The target is a bacterial CBS domain-containing protein.

Target sequence: MKTLALYTVEAIDHLVQPADFDGTRLTSPALQVVTDFQHTEPNTISAGSKASAALQMMQQEHSRLKLVVDHQGELVGLLAIEQLSEQALMRQVAFGSPRNDITVADVMRPRERIKALAYQQLKHCTIADVVNTLQSSGEQHCVVIDRDNHQIRGVISAQDIARRLKLPLQISQAPTFLHIFDSISA

Starting antibody Fv, with its heavy (H:) and light (L:) chains each numbered sequentially: VH: QVQLQQSGPELVRPGVSVKISCKGSGHTFTGVAIHWVRQSHVKSLEWIGVIINNIDWTNYNQRFKGKATMTVDKSSSTAYLELARLTSEDSAIYYCSRRRDDGDVTLLYWGQGTTLTVSS VL: DIMLTQSPLSLPVSLGDQASISCRSSQGLLTYSGNNKLEWYLQKPGQSPKLLIYKGSNRFSGVPDRFSGSGSGTDFILKISRVEAEDLGVYYCFQTLKNTLTFGGGTKLEIK

Modelled complex:
Amino acid sequence: MKTLALYTVEAIDHLVQPADFDGTRLTSPALQVVTDFQHTEPNTISAGSKASAALQMMQQEHSRLKLVVDHQGELVGLLAIEQLSEQALMRQVAFGSPRNDITVADVMRPRERIKALAYQQLKHCTIADVVNTLQSSGEQHCVVIDRDNHQIRGVISAQDIARRLKLPLQISQAPTFLHIFDSISA
Amino acid sequence: QVQLQQSGPELVRPGVSVKISCKGSGHTFTGVAIHWVRQSHVKSLEWIGVIINNIDWTNYNQRFKGKATMTVDKSSSTAYLELARLTSEDSAIYYCSRRRDDGDVTLLYWGQGTTLTVSS
Amino acid sequence: DIMLTQSPLSLPVSLGDQASISCRSSQGLLTYSGNNKLEWYLQKPGQSPKLLIYKGSNRFSGVPDRFSGSGSGTDFILKISRVEAEDLGVYYCFQTLKNTLTFGGGTKLEIK
């Protein structure tokens, strides 16, 4: 065993972040902007969870997307935080659900309406290709599937792309792939 | 208690428009979901749509898009159903309905119905 | 759209008989929270429909206990244990699961 020296943190010492080490460009490989579930646990929530609890959880986590799963852990939908807005909940109340009974399953995008990119295609694509492909969708997120192994492999976030590319986007708005496309095309 | 009073019967010619009213009393109309339902001899009960005025939201049965327009006047606590380009197939009884604010029920309070007859 | 098929279309009974009315849905109506999004209504002649049952099996306040709802998912039954004259009319099932709400075609309960 040995004793390590300790130092005072001085005024010239600067706090750094991952972006200070990141050279991500539009020509960078598309896989760099995939949150790959091989390396990162997916952010999940049960379909039966109360909508109010889901909102509180996402606010505390500062998360904008959860993958909705059944009791077996299989994907049944996607939950974006916008789907938990007061307006979205009031629409559910119109269909005879008391506000406190509204669940994640009631407001989520169901699995059959999810569109995804193929992991194998992304191996040979750039970030520019992803943005160009998704810009017409109006979406903020895209699921990535490994079609050879039948795996839900990851997710791409327009906000993550904007952050990595250091795009000058409005702080008060969550970007869509269209916002990214417009920013890089100007 | 909550009461929904609808406008009286309408006898009209084909091709015109009509506007049916549904006036609420006993509680405020703000934030209340108002449903419209029609009943014809041929097709029985059909759901037309729902309106929630405080969030400016409507949801129409696809069959009635372009035919029906729902609005609410908060100041008079009155919901309206406008029916355009009327044909004899639009002849029916039209109901407004709402849920109880705290209940699990969609169509609890019903208006008395408004009979629309479209004849040449 | 979710289709609701009621049977029979007409159900003649004698007073005091048991009556059973079926409603079959083209899609399951059970939510992840365990609630069936199905309601039952009775419309007497010249009146607006009145709620009887919600969530498939829950009697609304003031509805006599001779009315009972059962079933789950796609198949639902309304039973009347002893029919009274005030029970005569047309019974409708109604689903509230999807954005486009739909009624069954109705079952007329009438005296033989």

The structures and binding effects that follow may be plausible, but all are computed rather than measured.

## Trial 1: Two CDR-H2 positions

We begin with H:Asn54Leu/H:Ile55Phe, which is predicted to be harmless, though no real gain. H:Phe55 rests against the target's helical Gln87 and Met90, just as isoleucine does. H:Leu54 gives up the asparagine's contact with Met90, and H:Ile52 loses that contact too. The extra hydrophobic bulk finds no new partner, and the starting design remains our template.

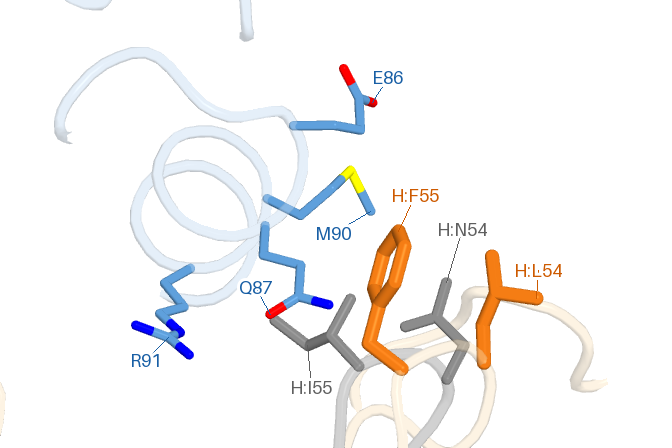
H:Asn54Leu/H:Ile55Phe near target Gln87, Met90 and Arg91, with old side chains in gray, new ones in orange and target residues in blue. These views use one predicted model apiece and draw its polar contacts as dashes; the description keeps to bonds found in a majority of the models.

## Trial 2: CDR-H3 and the light chain

H:Arg99Tyr/H:Gly103Ser/L:Ser33Gly/L:Asn99Ile is expected to hurt. In the template, H:Arg99 lies against target Val93 and Ala94 and hydrogen-bonds to the Val93 backbone, while the other three positions only graze the target. The edited antibody cannot be placed reliably, so we have no new contacts to explain the result. The template stays.

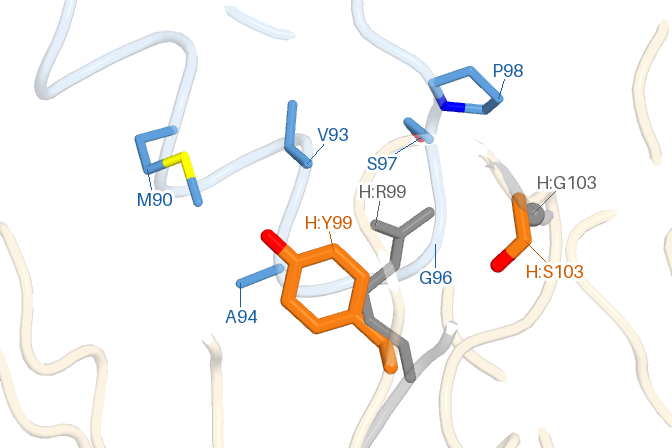
H:Arg99Tyr/H:Gly103Ser with target Val93, Ala94, Gly96 and Pro98.

## Trial 3: Positions 104 and 106 of CDR-H3

With H:Asp104Tyr/H:Thr106Ala, the modelled interaction gets stronger. H:Asp104 touches target Pro98, but holds a negative charge close to target Asp101. Tyrosine removes that charge, packs against both residues and hydrogen-bonds to Asp101. H:Ala106 trades a hydrogen bond to the target's Phe95 backbone for simple packing on that residue, and the salt bridge from L:Lys55 to Asp101 disappears.

Relief of charge repulsion is a likely contributor, although the two edits are not separated. Both enter the template.

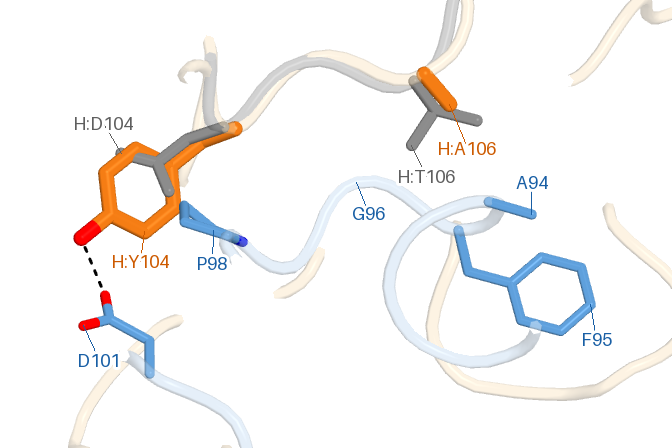
H:Asp104Tyr/H:Thr106Ala with target Phe95, Pro98 and Asp101.

## Trial 4: CDR-H2 and CDR-H3 together

Next comes H:Ile52Glu/H:Gly103Met/H:Tyr104Ser, a predicted loss. H:Ile52 covers target Met90 and Ala94, whereas glutamate, a poor chemical match for that nonpolar patch, only brushes Met90. H:Ser104 keeps target Pro98 but lets go of Asp101, and H:Met103 makes little contact. The L:Lys55 salt bridge returns, but L:Lys37 loses its hydrogen bond to the target's Phe95 backbone. We keep the template.

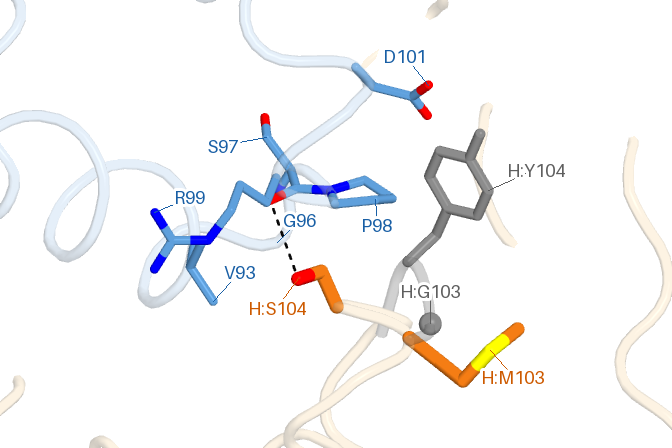
H:Tyr104Ser/H:Gly103Met with target Gly96, Pro98 and Asp101.

## Trial 5: CDR-H1 and CDR-H3

H:Gly31Met/H:Asp102Thr/H:Tyr104Val/H:Val105Thr is computed to be unfavorable. H:Met31 gains packing on target Met90, and H:Thr105 on target Pro98. However, H:Val104 has none of the tyrosine's contacts, H:Thr102 loses even a faint touch, and the backbone hydrogen bond from H:Arg99 shifts from target Val93 to Ala94.

Neither serine nor valine at H:104 engages target Asp101, which suggests that tyrosine offers useful reach as well as neutrality. None of these edits is kept.

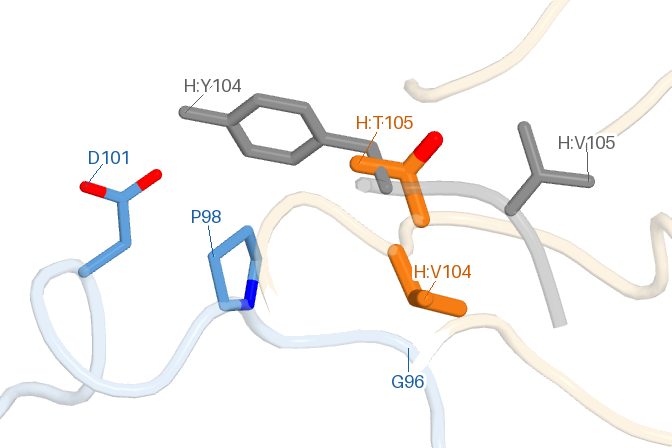
H:Tyr104Val/H:Val105Thr with target Gly96, Pro98 and Asp101.

## Trial 6: Three CDRs

H:Val32Thr/H:Arg99Ile/L:Ser33Gly is expected to help. H:Ile99 gives up the arginine's packing and its hydrogen bond to target Val93, and now only skims Val93 and Gly96. H:32 has no lasting contact before or after, and L:33 stays marginal, near target Thr103.

The contacts do not explain this result. Perhaps holding a charged arginine against an uncharged surface carries a cost, but no trial isolates that. All three edits join the template.

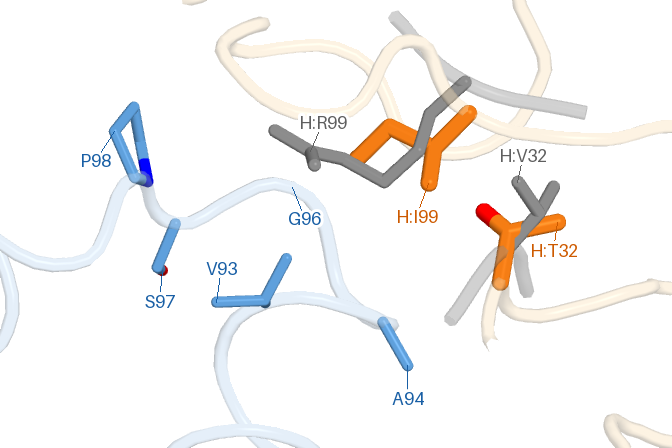
H:Arg99Ile/H:Val32Thr with target Val93, Ala94 and Gly96.

## Trial 7: CDR-H3, CDR-L1 and CDR-L2

The modelled interaction gets weaker with H:Gly103Thr/L:Tyr32Val/L:Lys55His. L:Val32 still meets target Ala47 and Ala105, though with a smaller side chain than tyrosine. L:Lys55 is salt-bridged to target Asp101 in the current template, and the shorter, mostly neutral histidine makes no lasting contact. H:Thr103 merely grazes the target's Gly96–Pro98 loop. Either light-chain edit could contribute to the loss, and the template stands.

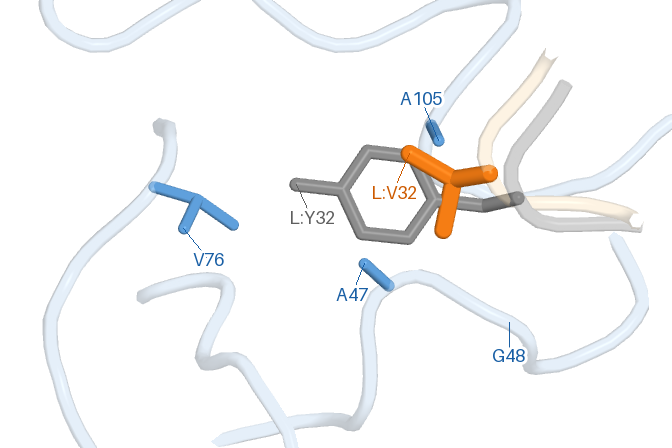
L:Tyr32Val with target Ala47, Gly48, Val76 and Ala105.

## Trial 8: CDR-H1 and CDR-L3

H:Ala33Pro/L:Asn99Phe/L:Leu101Pro is computed to be favorable. Where L:Asn99 hardly reaches target Phe95, phenylalanine packs against Arg91, Gln92 and Phe95. An aromatic ring suits both the neighboring ring and the aliphatic parts of those long polar side chains.

The prolines preserve existing contacts, H:Pro33 with target Ala94 and L:Pro101 with Phe95, and may stiffen their loops. H:His35 and framework H:Trp47 also close in on Phe95, while H:Gly103 gains a backbone-to-backbone hydrogen bond with target Ser97. Fuller enclosure of Phe95 is a plausible explanation, and the whole set goes into the template.

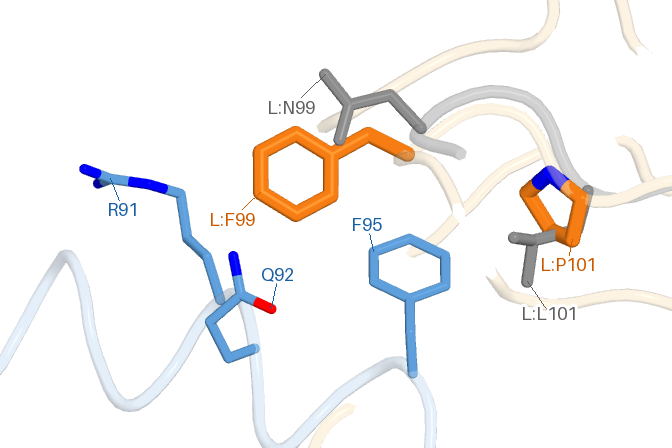
L:Asn99Phe/L:Leu101Pro with target Arg91, Gln92 and Phe95.

## Trial 9: CDR-H2, CDR-H3 and CDR-L1

H:Ile52Glu/H:Ala106Tyr/L:Gly33Leu brings a large predicted loss. No dependable structure of the complex emerges, so we can reason only from the old contacts. Glutamate again replaces the isoleucine covering target Met90 and Ala94, and tyrosine may be too large where H:Ala106 meets target Phe95. L:Gly33 has only a glancing contact with target Thr103. We cannot single out a cause, and all three edits are dropped.

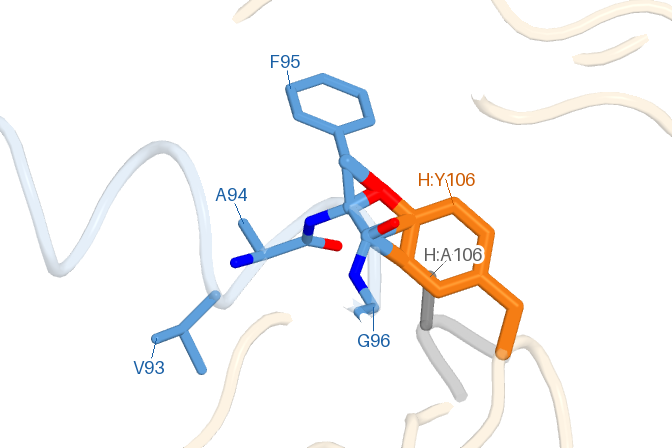
H:Ala106Tyr with target Val93, Ala94, Phe95 and Gly96.

## Trial 10: CDR-H1, CDR-H3 and CDR-L3

H:Thr28Ser/H:Gly31Asn/H:Ile99Gln/L:Lys98Thr gives a predicted gain. Isoleucine at H:99 is only loosely in touch with the target, but glutamine packs on Val93 and hydrogen-bonds to its backbone. It thus recovers the bond arginine made, without the charge. The other edited positions remain marginal or out of contact.

Meanwhile, the unedited H:Asp102 settles against target Pro98 and engages target Arg99 through a salt bridge and a hydrogen bond to its backbone. The H:Gly103 backbone bond and the L:Lys55 salt bridge are lost. The gain may reflect this rearrangement as much as the glutamine, and all four edits enter the template.

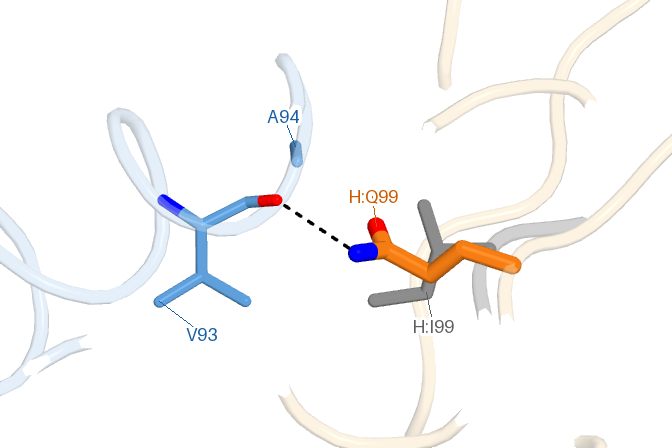
H:Ile99Gln with target Val93 and Ala94.

## Trial 11: The third CDR of each chain

H:Asp102Asn/H:Leu107Glu/L:Thr98Gln is predicted to be harmful. Asparagine resembles aspartate in shape but lacks its charge, and H:Asn102 keeps none of the contacts with target Pro98 and Arg99. H:107 stays out of contact, and L:98 still just brushes target Phe95. Packing also slips at H:His35 and H:Tyr104, although the L:Lys55 salt bridge returns. This suggests that the charge at H:102 is useful, and the template is unchanged.

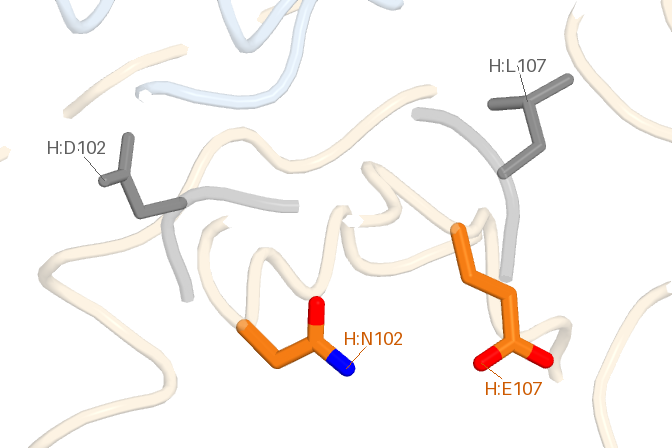
H:Asp102Asn/H:Leu107Glu, with the old binder overlaid on the new pose and no target residue near enough to draw.

## Trial 12: Positions 33, 35 and 99

With H:Pro33Arg/L:Asn35Tyr/L:Phe99Trp, the modelled interaction gets much weaker. H:Pro33 sits on target Met90 and Ala94; arginine leaves Met90 for Val93, bringing bulk and charge to a nonpolar patch. L:Trp99 keeps target Arg91 and Phe95 but loses Gln92, and L:Tyr35 only skims the target's Gly96–Pro98 loop.

H:His35, H:Gln99 and H:Asp102 also lose packing, on target Phe95, Val93 and Pro98 respectively. The larger side chains may be disturbing a close fit, and none is kept.

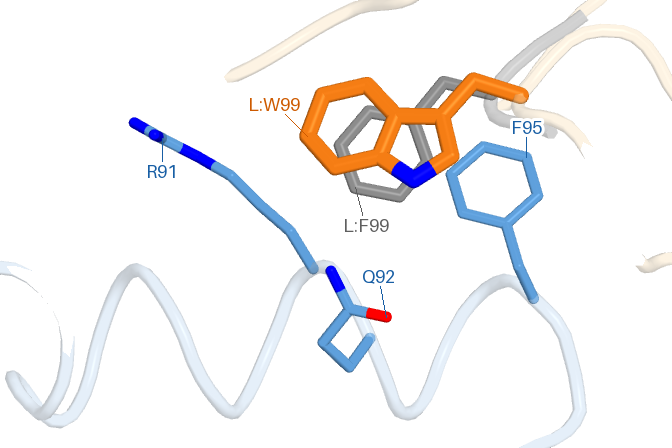
L:Phe99Trp with target Arg91, Gln92 and Phe95.

## Trial 13: Heavy-chain positions 52 and 99

H:Ile52Leu/H:Gln99Tyr is expected to hurt. H:Leu52 holds target Met90 but loses Ala94, so shape may matter here as well as hydrophobicity. H:Tyr99 leaves target Val93, packs along Ala94 to Gly96, and hydrogen-bonds to the backbones of Ala94 and Gly96.

That looks attractive locally, but H:Pro33 loses Met90, and H:Asp102 loses its Pro98 packing and its bond to the target's Arg99 backbone. The ring may gain contacts at its neighbors' expense. We stay with the template.

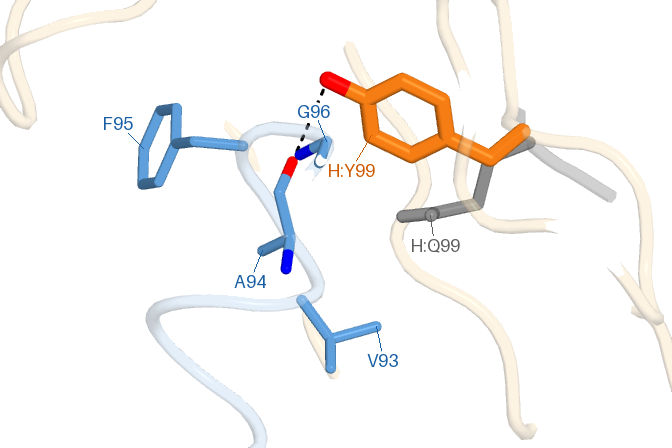
H:Gln99Tyr with target Val93, Ala94, Phe95 and Gly96.

## Trial 14: Starting residues in CDR-H3 and CDR-L3

H:Tyr104Asp/L:Thr98Lys/L:Phe99Asn/L:Pro101Leu restores four original residues and is computed to be unfavorable. H:Asp104 retains target Pro98 but loses Asp101, which pairs with L:Lys55 again. L:Asn99 retains target Phe95 but loses Arg91 and Gln92, while L:98 and L:101 change little in their contacts. H:His35, H:Trp47 and H:Val50 all stop packing on Phe95, consistent with CDR-L3 helping to seat that ring between the chains. The reversions are not kept.

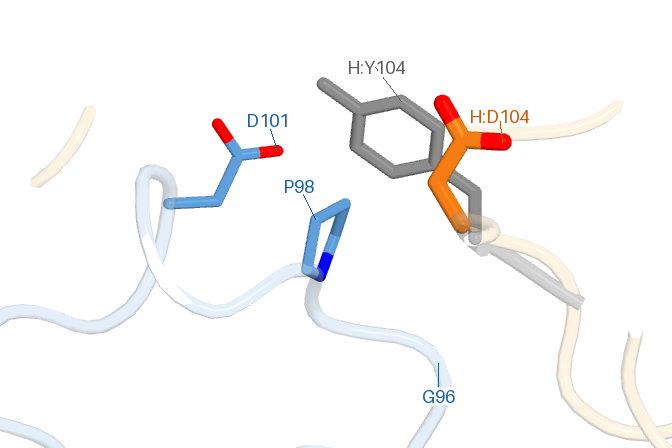
H:Tyr104Asp with target Gly96, Pro98 and Asp101.

## What the predictions favor

The best design is the template from trial 10, carrying the edits of trials 3, 6, 8 and 10. Its predicted binding is far better than the starting design's, and its interface is modelled with confidence.

Final sequence: VH: QVQLQQSGPELVRPGVSVKISCKGSGHSFTNTPIHWVRQSHVKSLEWIGVIINNIDWTNYNQRFKGKATMTVDKSSSTAYLELARLTSEDSAIYYCSRQRDDGYVALLYWGQGTTLTVSS VL: DIMLTQSPLSLPVSLGDQASISCRSSQGLLTYGGNNKLEWYLQKPGQSPKLLIYKGSNRFSGVPDRFSGSGSGTDFILKISRVEAEDLGVYYCFQTLTFTPTFGGGTKLEIK

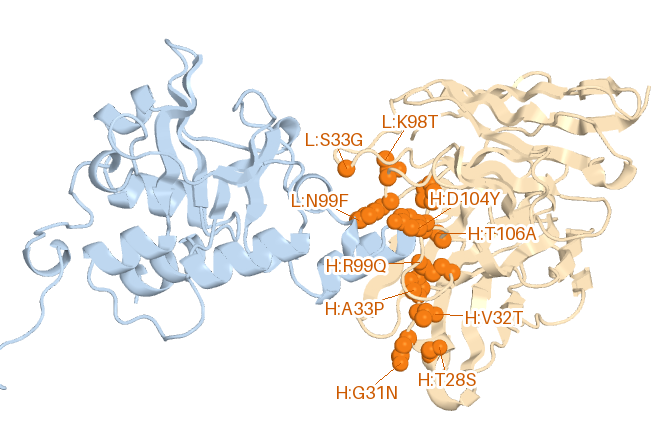
The whole final complex, with the target in pale blue, the binder in pale orange and side chains that differ from the start as orange spheres.

Since edits always came in groups, preferences at single positions are inferences. Above all, the predictions favor enclosing target Phe95 with aromatic and compact side chains: H:His35, H:Trp47, H:Val50, H:Trp57, H:Ala106, L:Thr96, L:Phe99 and L:Pro101. Further along the target helix, Gln87, Met90 and Ala94 suit nonpolar partners, supplied by H:Pro33, H:Ile52 and H:Ile55. At the edge, L:Tyr32 covers target Ala47 and Ala105.

The target's backbone from Val93 to Gly96 calls for hydrogen-bond donors such as H:Gln99, H:His35, L:Lys37 and L:Thr96. Beyond target Pro98, the predictions favor an acid at H:102 for target Arg99 and a tyrosine at H:104 for target Asp101. The L:Lys55 salt bridge appears dispensable.

They argue against charge at H:33 or H:52, an acidic or short side chain at H:104, tyrosine at H:99 or H:106, and tryptophan at L:99. Around this helix, a close fit is expected to serve better than added bulk.